# Design review: a nanobody against a SigE family sigma factor

The starting design was a 118-residue nanobody directed at a SigE family RNA polymerase sigma factor. Every structure described here was modeled, and every binding outcome was predicted from those models rather than measured.

Target sequence: MKGGDASAEAEFDDFYRSTAQRVVHLVYASTGDLELARDSTQEAFARAWQRWDQVRAADEPGAWVRTVARRIAISAWRKDTNRTTAMERHGEPSTPREPSEDRVAIVAALRTLGPEVRETLALHYLADLSVDEISRQTGSPPGTIKARLHRGRAQLTTALGDKEEPDE

Starting nanobody: EVQLVESGGGLVQPGGSLTLSCAASGSSFDDDIMAWYRQAPGKKRELVAGIDSDGDTKYADSVKGRFTISRDNAKNSVYLQMNSLRAEDTAVYYCAVLALRRGFRIHWGQGTLVTVSS

Folding the sequences together gives this model.
């Protein structure tokens, strides 16, 4: 990436400012870990800058970044889960601070959802994508997307009722 | 600031009826899930009934057929019609809103006591 550096940088800065917080929220909904979501998002945008010519020409540059951030976060989350290290980092599935009961409950409830259901909720409610837009981005039929939204809402509502506070 | 105000609790005889109401203020909740939970002494909080933005409902097995949840988006309110009340329904009932478009935030009311006793 050489030519038009000032123009390309300005365009990337606008893209980052308009997109980054939404990506963080989407990754957070998928993992339940805000610090991991922030770190994975930063790495995804770093990779987008390295490939900016490709990313800026894509039909959906935001989708490119979301996909990369999710992959980074899921990979890191699987490593932390396998280690079972409670005090190692702020990468633990639950929040590392002593959160309020409401935040502990919602994070725990999100973790009970299947990854595709959790992602579909985040794309629809946090990224403000329609069923048809989610269908196009994920390759799943619109009926499947609607079913995931319906199931996800029901599962989330139920999970908030039955949770014990985790041992911490 | 979001506030949830429950009303309609009280003492009622077995077999009686009550209607709980919850008015939300501070924002519109048309796209959110509204629900009632309850907690009896010494027990965990459990879902009683939920209603999503599409109007689809879910009920705990223990209340199915006796309780009906409804919402009125124009009034930012959710209602729980409780019929054929039993002693086992005695609990503090909490209104909740799951604010899906605002980071999956949950807001809780302060609770209203329902006592079912002779």
């Amino acid at each position: 990436m050489k030519g038009g550096d000032a123009s390309a940088e300005a365009e990337f800065d606008d893209f980052y400012r308009s997109t980054a917080q939404r990506v963080v929220h989407l990754v957070y909904a998928s993992t339940g870990d805000l610090e991991l979501a922030r770190d994975s998002t930063q790495e995804a945008f770093a990779r987008a800058w390295q490939r900016w010519d490709q990313v800026r020409a894509a039909d959906e540059p935001g989708a490119w970044v979301r996909t990369v951030a999710r992959r980074i976060a899921i990979s890191a989350w699987r490593k932390d889960t396998n280690r079972t290290t409670a005090m190692e980092r702020h990468g633990e599935p639950s929040t590392p601070r002593e959160p309020s009961e409401d935040r502990v409950a919602i994070v725990a409830a999100l973790r009970t959802l299947g990854p595709e259901v959790r992602e579909t909720l985040a794309l629809h409610y946090l990224a403000d994508l329609s069923v048809d837009e989610i269908s196009r981005q994920t390759g799943s039929p619109p009926g499947t997307i609607k079913a995931r939204l319906h199931r996800g809402r029901a599962q989330l509502t139920t999970a908030l009722g039955d949770k014990e506070e985790p041992d911490e | 600031e979001v506030q949830l105000v429950e009303s309609g609790g009280g003492l009622v005889q077995p077999g009686g009826s009550l209607t709980l109401s919850c008015a939300a203020s501070g924002s519109s909740f048309d796209d959110d899930i509204m629900a009632w939970y309850r907690q009896a002494p010494g027990k965990k909080r459990e879902l009683v009934a939920g209603i999503d933005s599409d109007g689809d409902t879910k009920y705990a097995d223990s209340v199915k057929g006796r309780f009906t949840i409804s919402r009125d988006n124009a009034k930012n309110s959710v209602y729980l019609q409780m019929n054929s009340l039993r002693a086992e329904d005695t609990a503090v009932y909490y209104c909740a809103v799951l604010a899906l478009r605002r980071g999956f935030r949950i807001h809780w009311g302060q609770g209203t006591l329902v006592t079912v006793s002779s």

Residues are numbered sequentially along each chain, without an antibody numbering scheme.

The nanobody sat on a largely helical surface. In its CDR3, Phe104 occupied a hydrophobic patch that included target Leu110, Leu121, Tyr125 and Leu126. Binder Leu100 lay against target Tyr125 and Arg153, while binder Arg101 formed a salt bridge with target Asp128.

CDR2 supplied an acidic edge, with Asp52 and Asp54 pairing with target Arg153 and Asp56 hydrogen-bonding to target His150. The framework also took part, through hydrogen bonds from Tyr37 to the backbone of target Thr157 and from Trp108 to target Asp102.

## 1. K58S/L100I/I106N

K58S/L100I/I106N scored far below the starting design. Binder Leu100 had rested against target Tyr125 and Arg153, and binder Ile106 against target Asp102 and Leu160, while the binder's Lys58 was peripheral. The variant could not be placed reliably. Altered branching at 100 or added polarity at 106 may have spoiled the packing, but the effects were not separated.

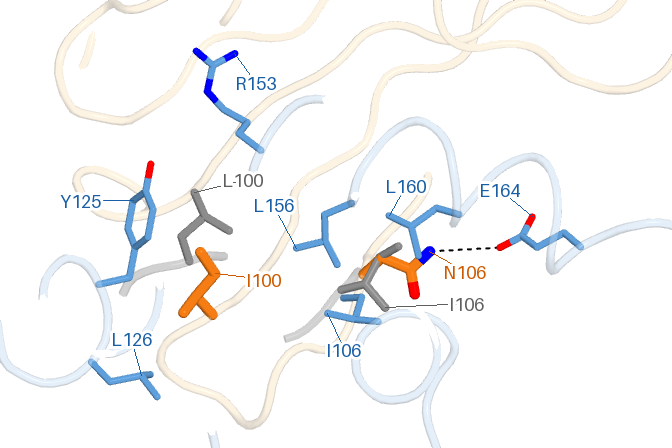
L100I and I106N are shown with old side chains in gray, new ones in orange, and target residues including Tyr125, Arg153 and Leu160 in blue. In every panel, a dashed line is a polar contact in that particular model; only those that persist from model to model count as bonds in the text.

## 2. G50T/D54E/G103Q

G50T/D54E/G103Q came out about level with the starting design and was not kept. Binder Thr50 made fuller contact with target Thr157 than glycine had, but Glu54 lost the aspartate's salt bridge to target Arg153. Binder Gln103 found no lasting partner where glycine had grazed target Leu126. Gains and losses may have offset each other.

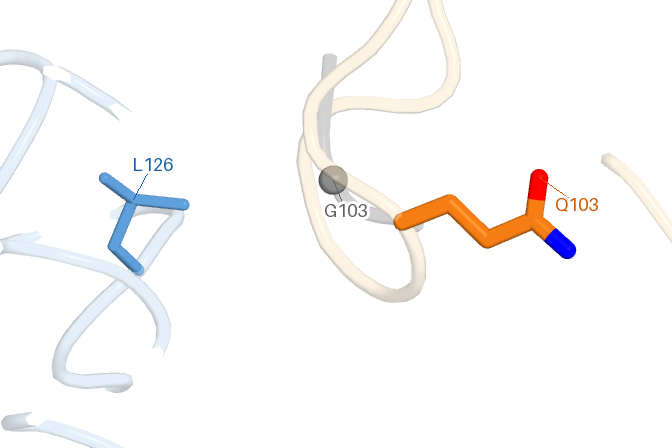
G103Q is shown beside target Leu126.

## 3. D52N/D56G/F104Q

D52N/D56G/F104Q was expected to make little difference, so the starting design stayed. Binder Asn52 traded a salt bridge with target Arg153 for a hydrogen bond to its backbone, and binder Gly56 gave up the bond to target His150. Of the patch that phenylalanine had covered, binder Gln104 retained only target Leu126. The nanobody also shifted, bringing its Ile33 against target Leu156, and such new contacts may have compensated.

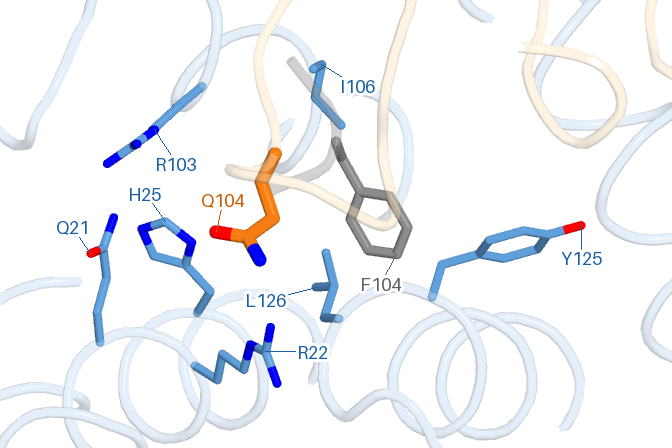
F104Q is shown with target residues including Ile106, Tyr125 and Leu126.

## 4. S53W

The calculation disfavored S53W relative to the starting design. Binder Ser53 in CDR2 had only brushed target Tyr125, and with tryptophan the model found no dependable binding arrangement. The position probably lacked room for a large ring.

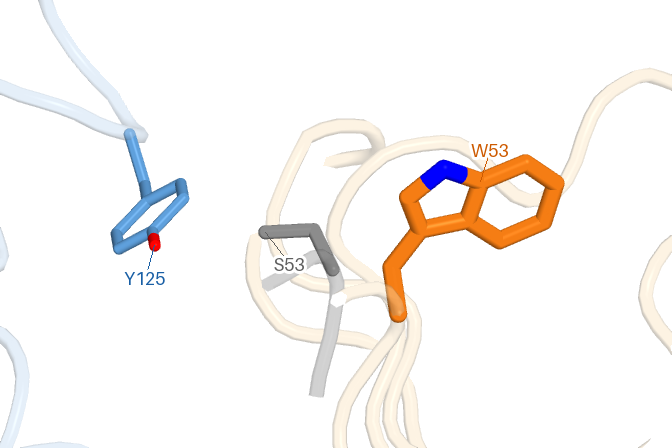
S53W is shown near target Tyr125.

## 5. I33V/D52Y/L100I

I33V/D52Y/L100I scored below the starting design. All the replaced binder residues had touched target Arg153, and the variant's placement was uncertain. Removing the charge at 52 while reshaping the hydrophobic side chains nearby may have disturbed the fit around that arginine, though no single edit could be blamed.

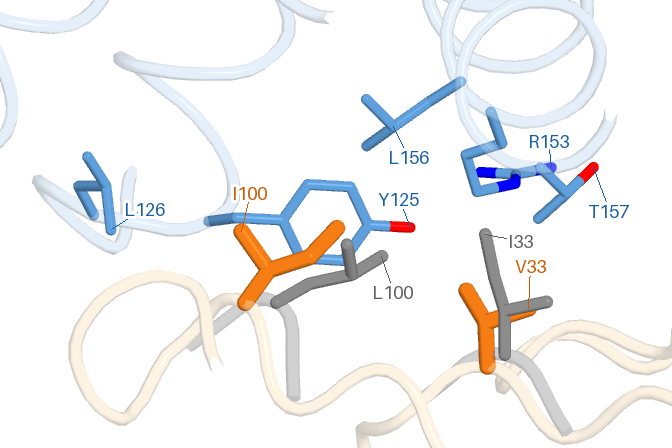
L100I and I33V appear with target residues including Tyr125, Arg153 and Thr157.

## 6. A35V/D52L/F104W

Compared with the starting design, A35V/D52L/F104W was expected to hurt. Binder Ala35 had lightly touched target Thr157, Asp52 had paired with target Arg153, and Phe104 had filled the target's hydrophobic patch. No trustworthy complex emerged. Crowding by the larger side chains and a nonpolar leucine beside the arginine were both plausible causes.

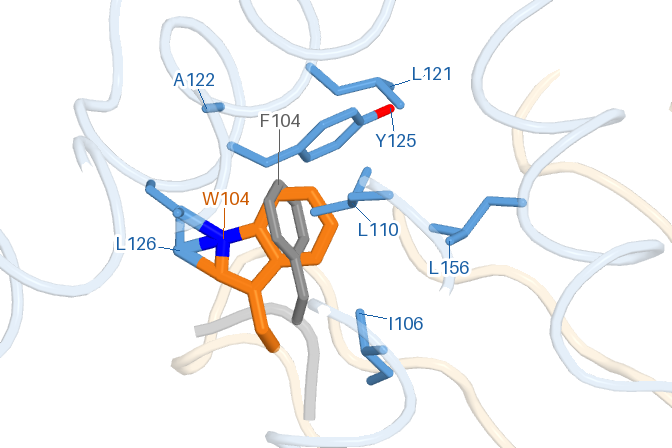
F104W appears among target residues including Leu110, Leu121, Tyr125 and Leu126.

## 7. D56E/K58G/R101Q

D56E/K58G/R101Q was disfavored against the starting design. Binder Arg101 had engaged the target through the backbone of His124, the side of Tyr125 and the charge of Asp128. Neutral glutamine could not reproduce that salt bridge, and lengthening binder Asp56 may have disturbed its bond to target His150. With the variant's position unresolved, neither explanation could be confirmed.

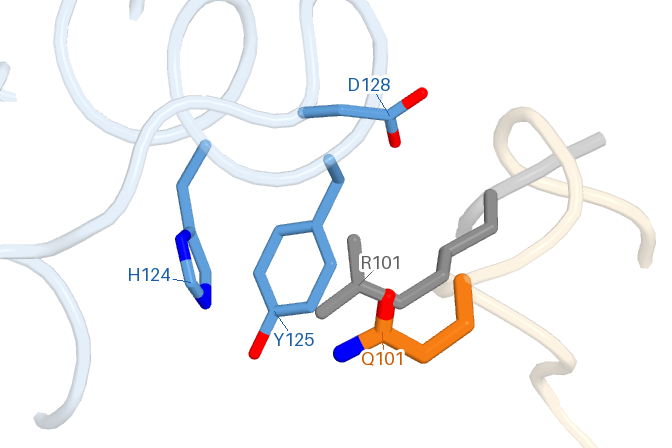
R101Q is drawn with target His124, Tyr125 and Asp128.

## 8. D31W/D52K/L100F

The variant carrying D31W/D52K/L100F scored below the starting design. Binder Asp31 in CDR1 had skimmed target Tyr125, which binder Leu100 also contacted, and both became aromatic. The model did not settle on an arrangement. The rings may have crowded the tyrosine, or binder Lys52 may have repelled target Arg153, which aspartate had attracted.

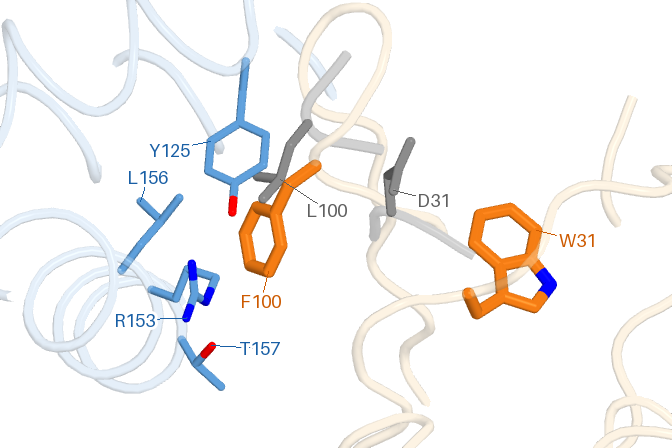
L100F and D31W are drawn with target Tyr125, Arg153, Leu156 and Thr157.

## 9. I33E/L100M/I106K

I33E/L100M/I106K was expected to hurt binding relative to the starting design. It put charges where binder Ile33 had met target Arg153 and binder Ile106 had met target Asp102 and Leu160. Although those charges looked complementary, the complex was poorly defined. Lost hydrophobic packing, or the more flexible methionine at binder position 100, may have outweighed any attraction.

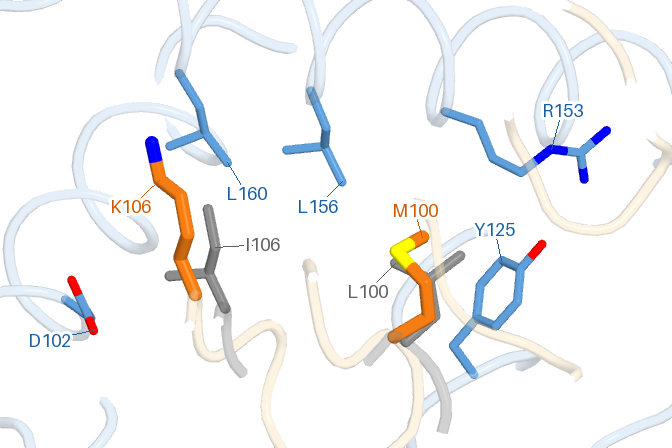
L100M and I106K are shown with target residues including Asp102, Tyr125 and Leu160.

## 10. L100W

On its own, L100W scored far below the starting design. The binder's leucine had fitted against target Tyr125 and Arg153, whereas tryptophan left the nanobody without a reliable placement. This isolated position 100 as sensitive and suggested a space too restricted for an indole ring.

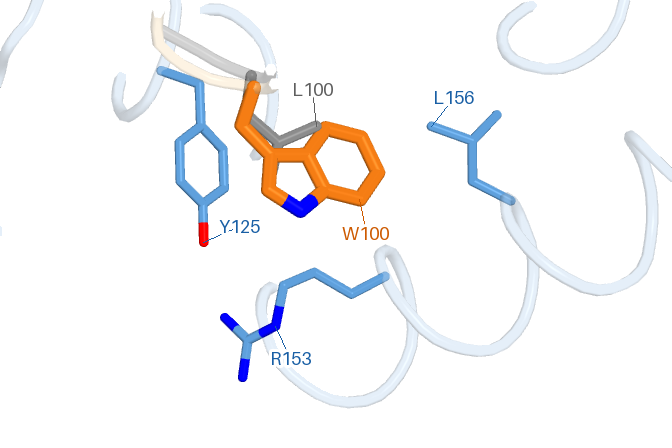
L100W is shown with target Tyr125, Arg153 and Leu156.

## 11. I33E

The calculation was about indifferent to I33E, and the starting design remained the best design so far. Binder Glu33 hydrogen-bonded to target Thr157 in place of isoleucine's contact with target Arg153, and no salt bridge to that arginine appeared. This tolerance suggested that the loss in variant 9 came from L100M, I106K or the combination.

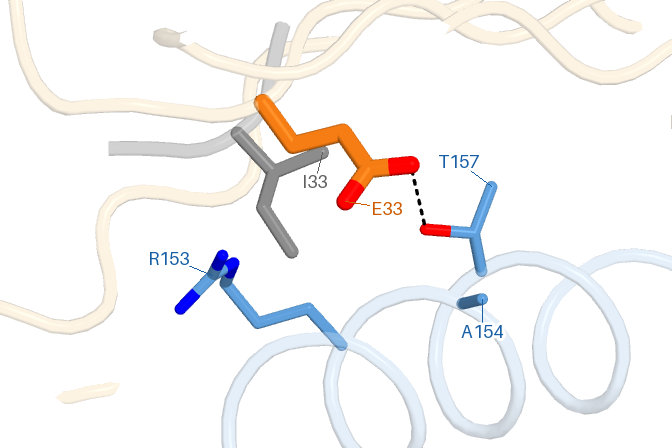
I33E appears with target Arg153, Ala154 and Thr157.

## 12. G50Q/L100W/G103I

G50Q/L100W/G103I was strongly disfavored against the starting design. Binder Gly50 and Gly103 had made only glancing contact with target Thr157 and Leu126, respectively, and the new contacts could not be established. Because L100W alone had produced a large loss, this variant said little about either glycine.

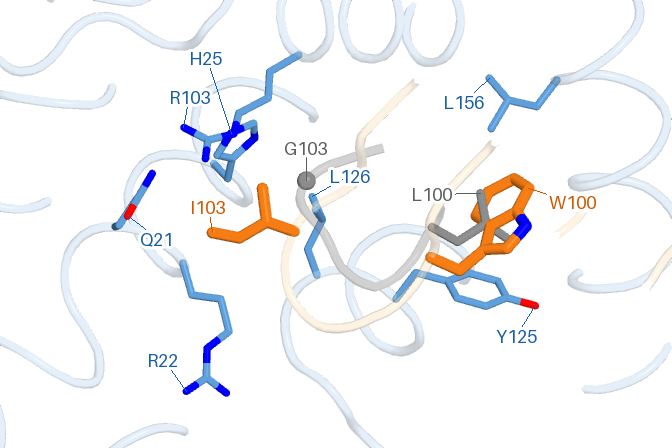
L100W and G103I appear with target residues including His25, Tyr125 and Leu126.

## 13. S53G

S53G scored above the starting design and became the best design so far. Binder Ser53 had faintly contacted target Tyr125, and glycine made no persistent contact at all, so the contacts did not explain the gain. Extra backbone freedom in CDR2 was one possibility.

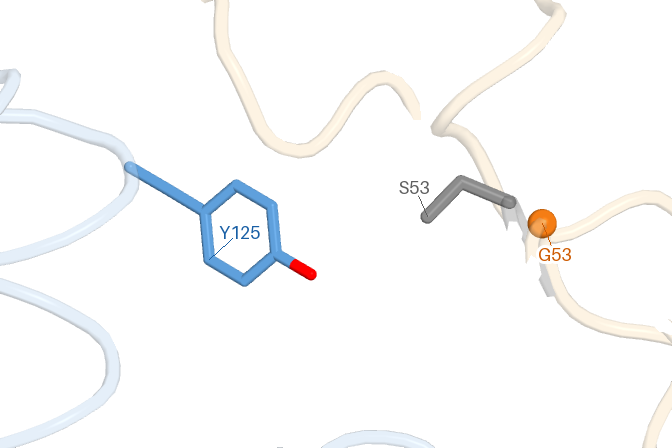
S53G is drawn near target Tyr125.

## 14. G50F/D54E/K58R

Added to the S53G design, G50F/D54E/K58R was expected to hurt and was dropped. Binder Phe50 spread across target Arg153, Ala154 and Thr157, but binder Glu54 lost the salt bridge to that arginine. Binder Arg58 only grazed target Ala154, whereas lysine had rested on target Thr158. Binder Asp56 also lost target His150, and binder Leu100 lost target Arg153. The new packing apparently did not repay those losses.

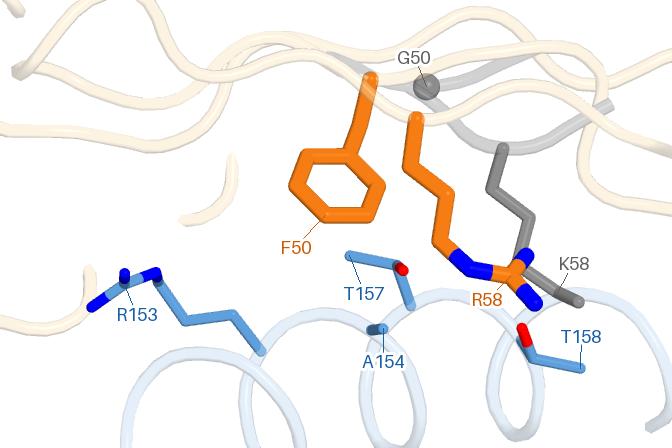
K58R and G50F are drawn with target Arg153, Ala154, Thr157 and Thr158.

## 15. D52N/K58H/I106L

The calculation favored D52N/K58H/I106L over the S53G design, and these edits were carried forward with Gly53. Binder Asn52 replaced the salt bridge to target Arg153 with a bond to its backbone. Binder His58 reached target Thr157 as well as Thr158, and binder Leu106 kept target Asp102 while exchanging target Leu160 for target Ile106.

The nanobody shifted, with its Ile33 gaining target Leu156 and its Tyr37 losing the bond to target Thr157. Variant 3, which shared D52N, had shown similar changes. Asparagine may therefore have encouraged the shift, but the gain could only be assigned to the whole set.

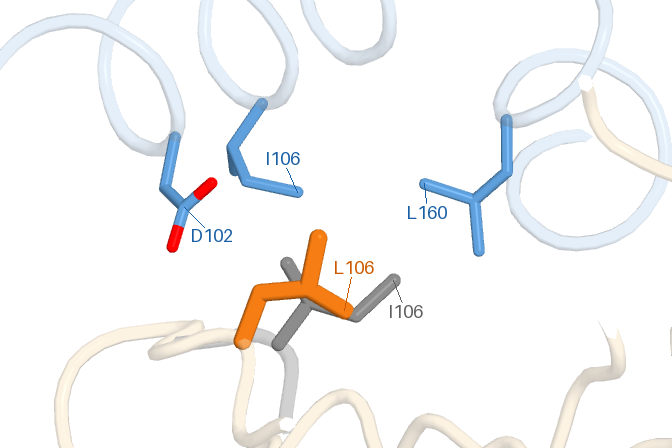
Binder edit I106L is shown with target Asp102, Ile106 and Leu160.

## 16. I33H/N52E/F104W

I33H/N52E/F104W scored far below variant 15, which remained the best design so far. There, binder Ile33 had lain against target Leu156 and Thr157, Asn52 had bonded to the target backbone, and Phe104 had met target Leu121, Leu126 and Leu156. The edited nanobody had no well-defined position. As in variant 6, tryptophan may have been too large for the patch, but F104W was never tested alone.

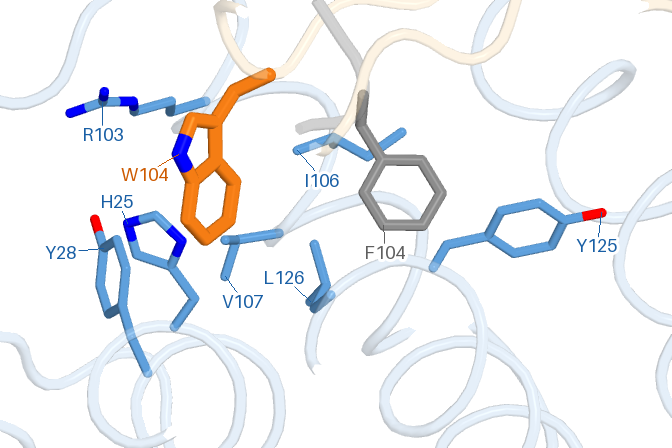
F104W is shown with target residues including Tyr28, Ile106, Tyr125 and Leu126.

## 17. N52S/G53S/R105T

N52S/G53S/R105T was expected to help relative to variant 15 and was kept. Binder Ser52 rested against target Arg153 in place of asparagine's backbone bond, and the restored Ser53 hydrogen-bonded to that arginine where glycine had lacked a partner. Binder Thr105 lightly touched target Arg103, whereas the arginine it replaced had made no lasting contact.

Hydrogen bonds also formed from the binder's Gly103 backbone to target Arg103 and from binder Asp56 to target His150. Small polar residues may have suited the shifted interface, and removing a positive charge may have eased the approach to target Arg103. These contributions were not separated.

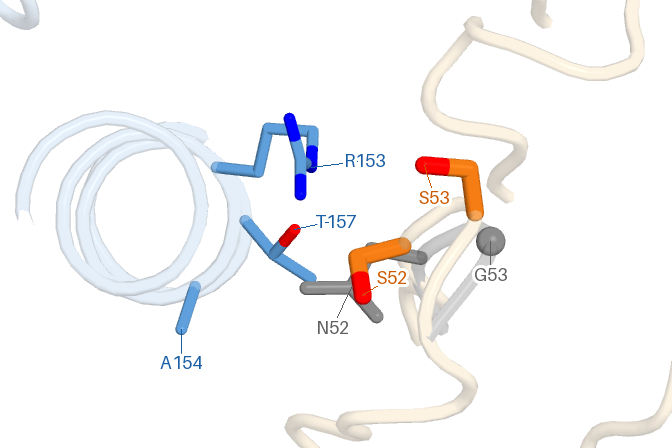
N52S and G53S appear with target Arg153, Ala154 and Thr157.

## The final design and what the target wants

Variant 17 was the best design overall. It scored far above the start and had a confidently predicted interface. With binder position 53 back to serine, its net edits were D52S/K58H/R105T/I106L.

Final nanobody: EVQLVESGGGLVQPGGSLTLSCAASGSSFDDDIMAWYRQAPGKKRELVAGISSDGDTHYADSVKGRFTISRDNAKNSVYLQMNSLRAEDTAVYYCAVLALRRGFTLHWGQGTLVTVSS

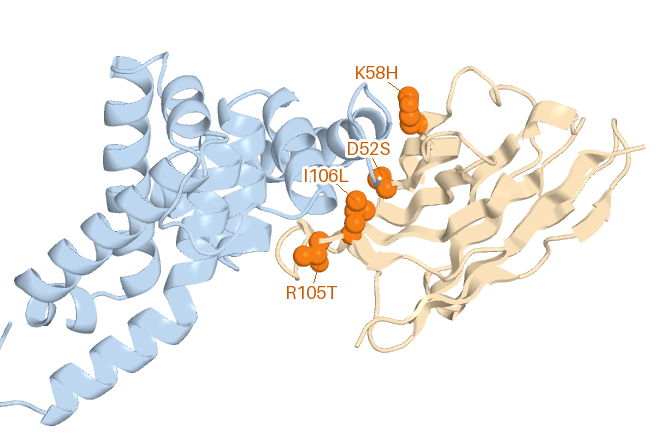
The final complex is shown with the target in pale blue, the binder in pale orange, and side chains that differ from the start as orange spheres.

The predictions favored a CDR3 with closely fitting hydrophobic side chains: leucine at 100 against target Tyr125 and Arg153, phenylalanine at 104 in the leucine-rich patch, and leucines at 98 and 106 against target Ile106. Phenylalanine was not indispensable, since glutamine was tolerated in one shifted complex. Polar support came from binder Arg101 pairing with target Asp128 and framework Trp108 bonding to target Asp102.

Along the target helix from His150 to Thr158, the predictions favored a compact, polar CDR2, with serines at 52 and 53, aspartates at 54 and 56, and histidine at 58. A negative charge at binder position 52 was unnecessary, and the choice between glycine and serine at 53 may have depended on its neighbors. Binder Ile33 lay against the same helix, although glutamate was tolerated there in the starting design.

The clearest edits to avoid were tryptophan at binder positions 100 and 53, each disfavored alone. Every other replacement of Leu100 also occurred in a disfavored combination, as did tryptophan at 104, asparagine or lysine at 106, glutamine at 101, and large side chains at 50 or 52. Overall, the predictions favored keeping the hydrophobic fit of CDR3 and surrounding target Arg153 with short polar side chains from CDR2.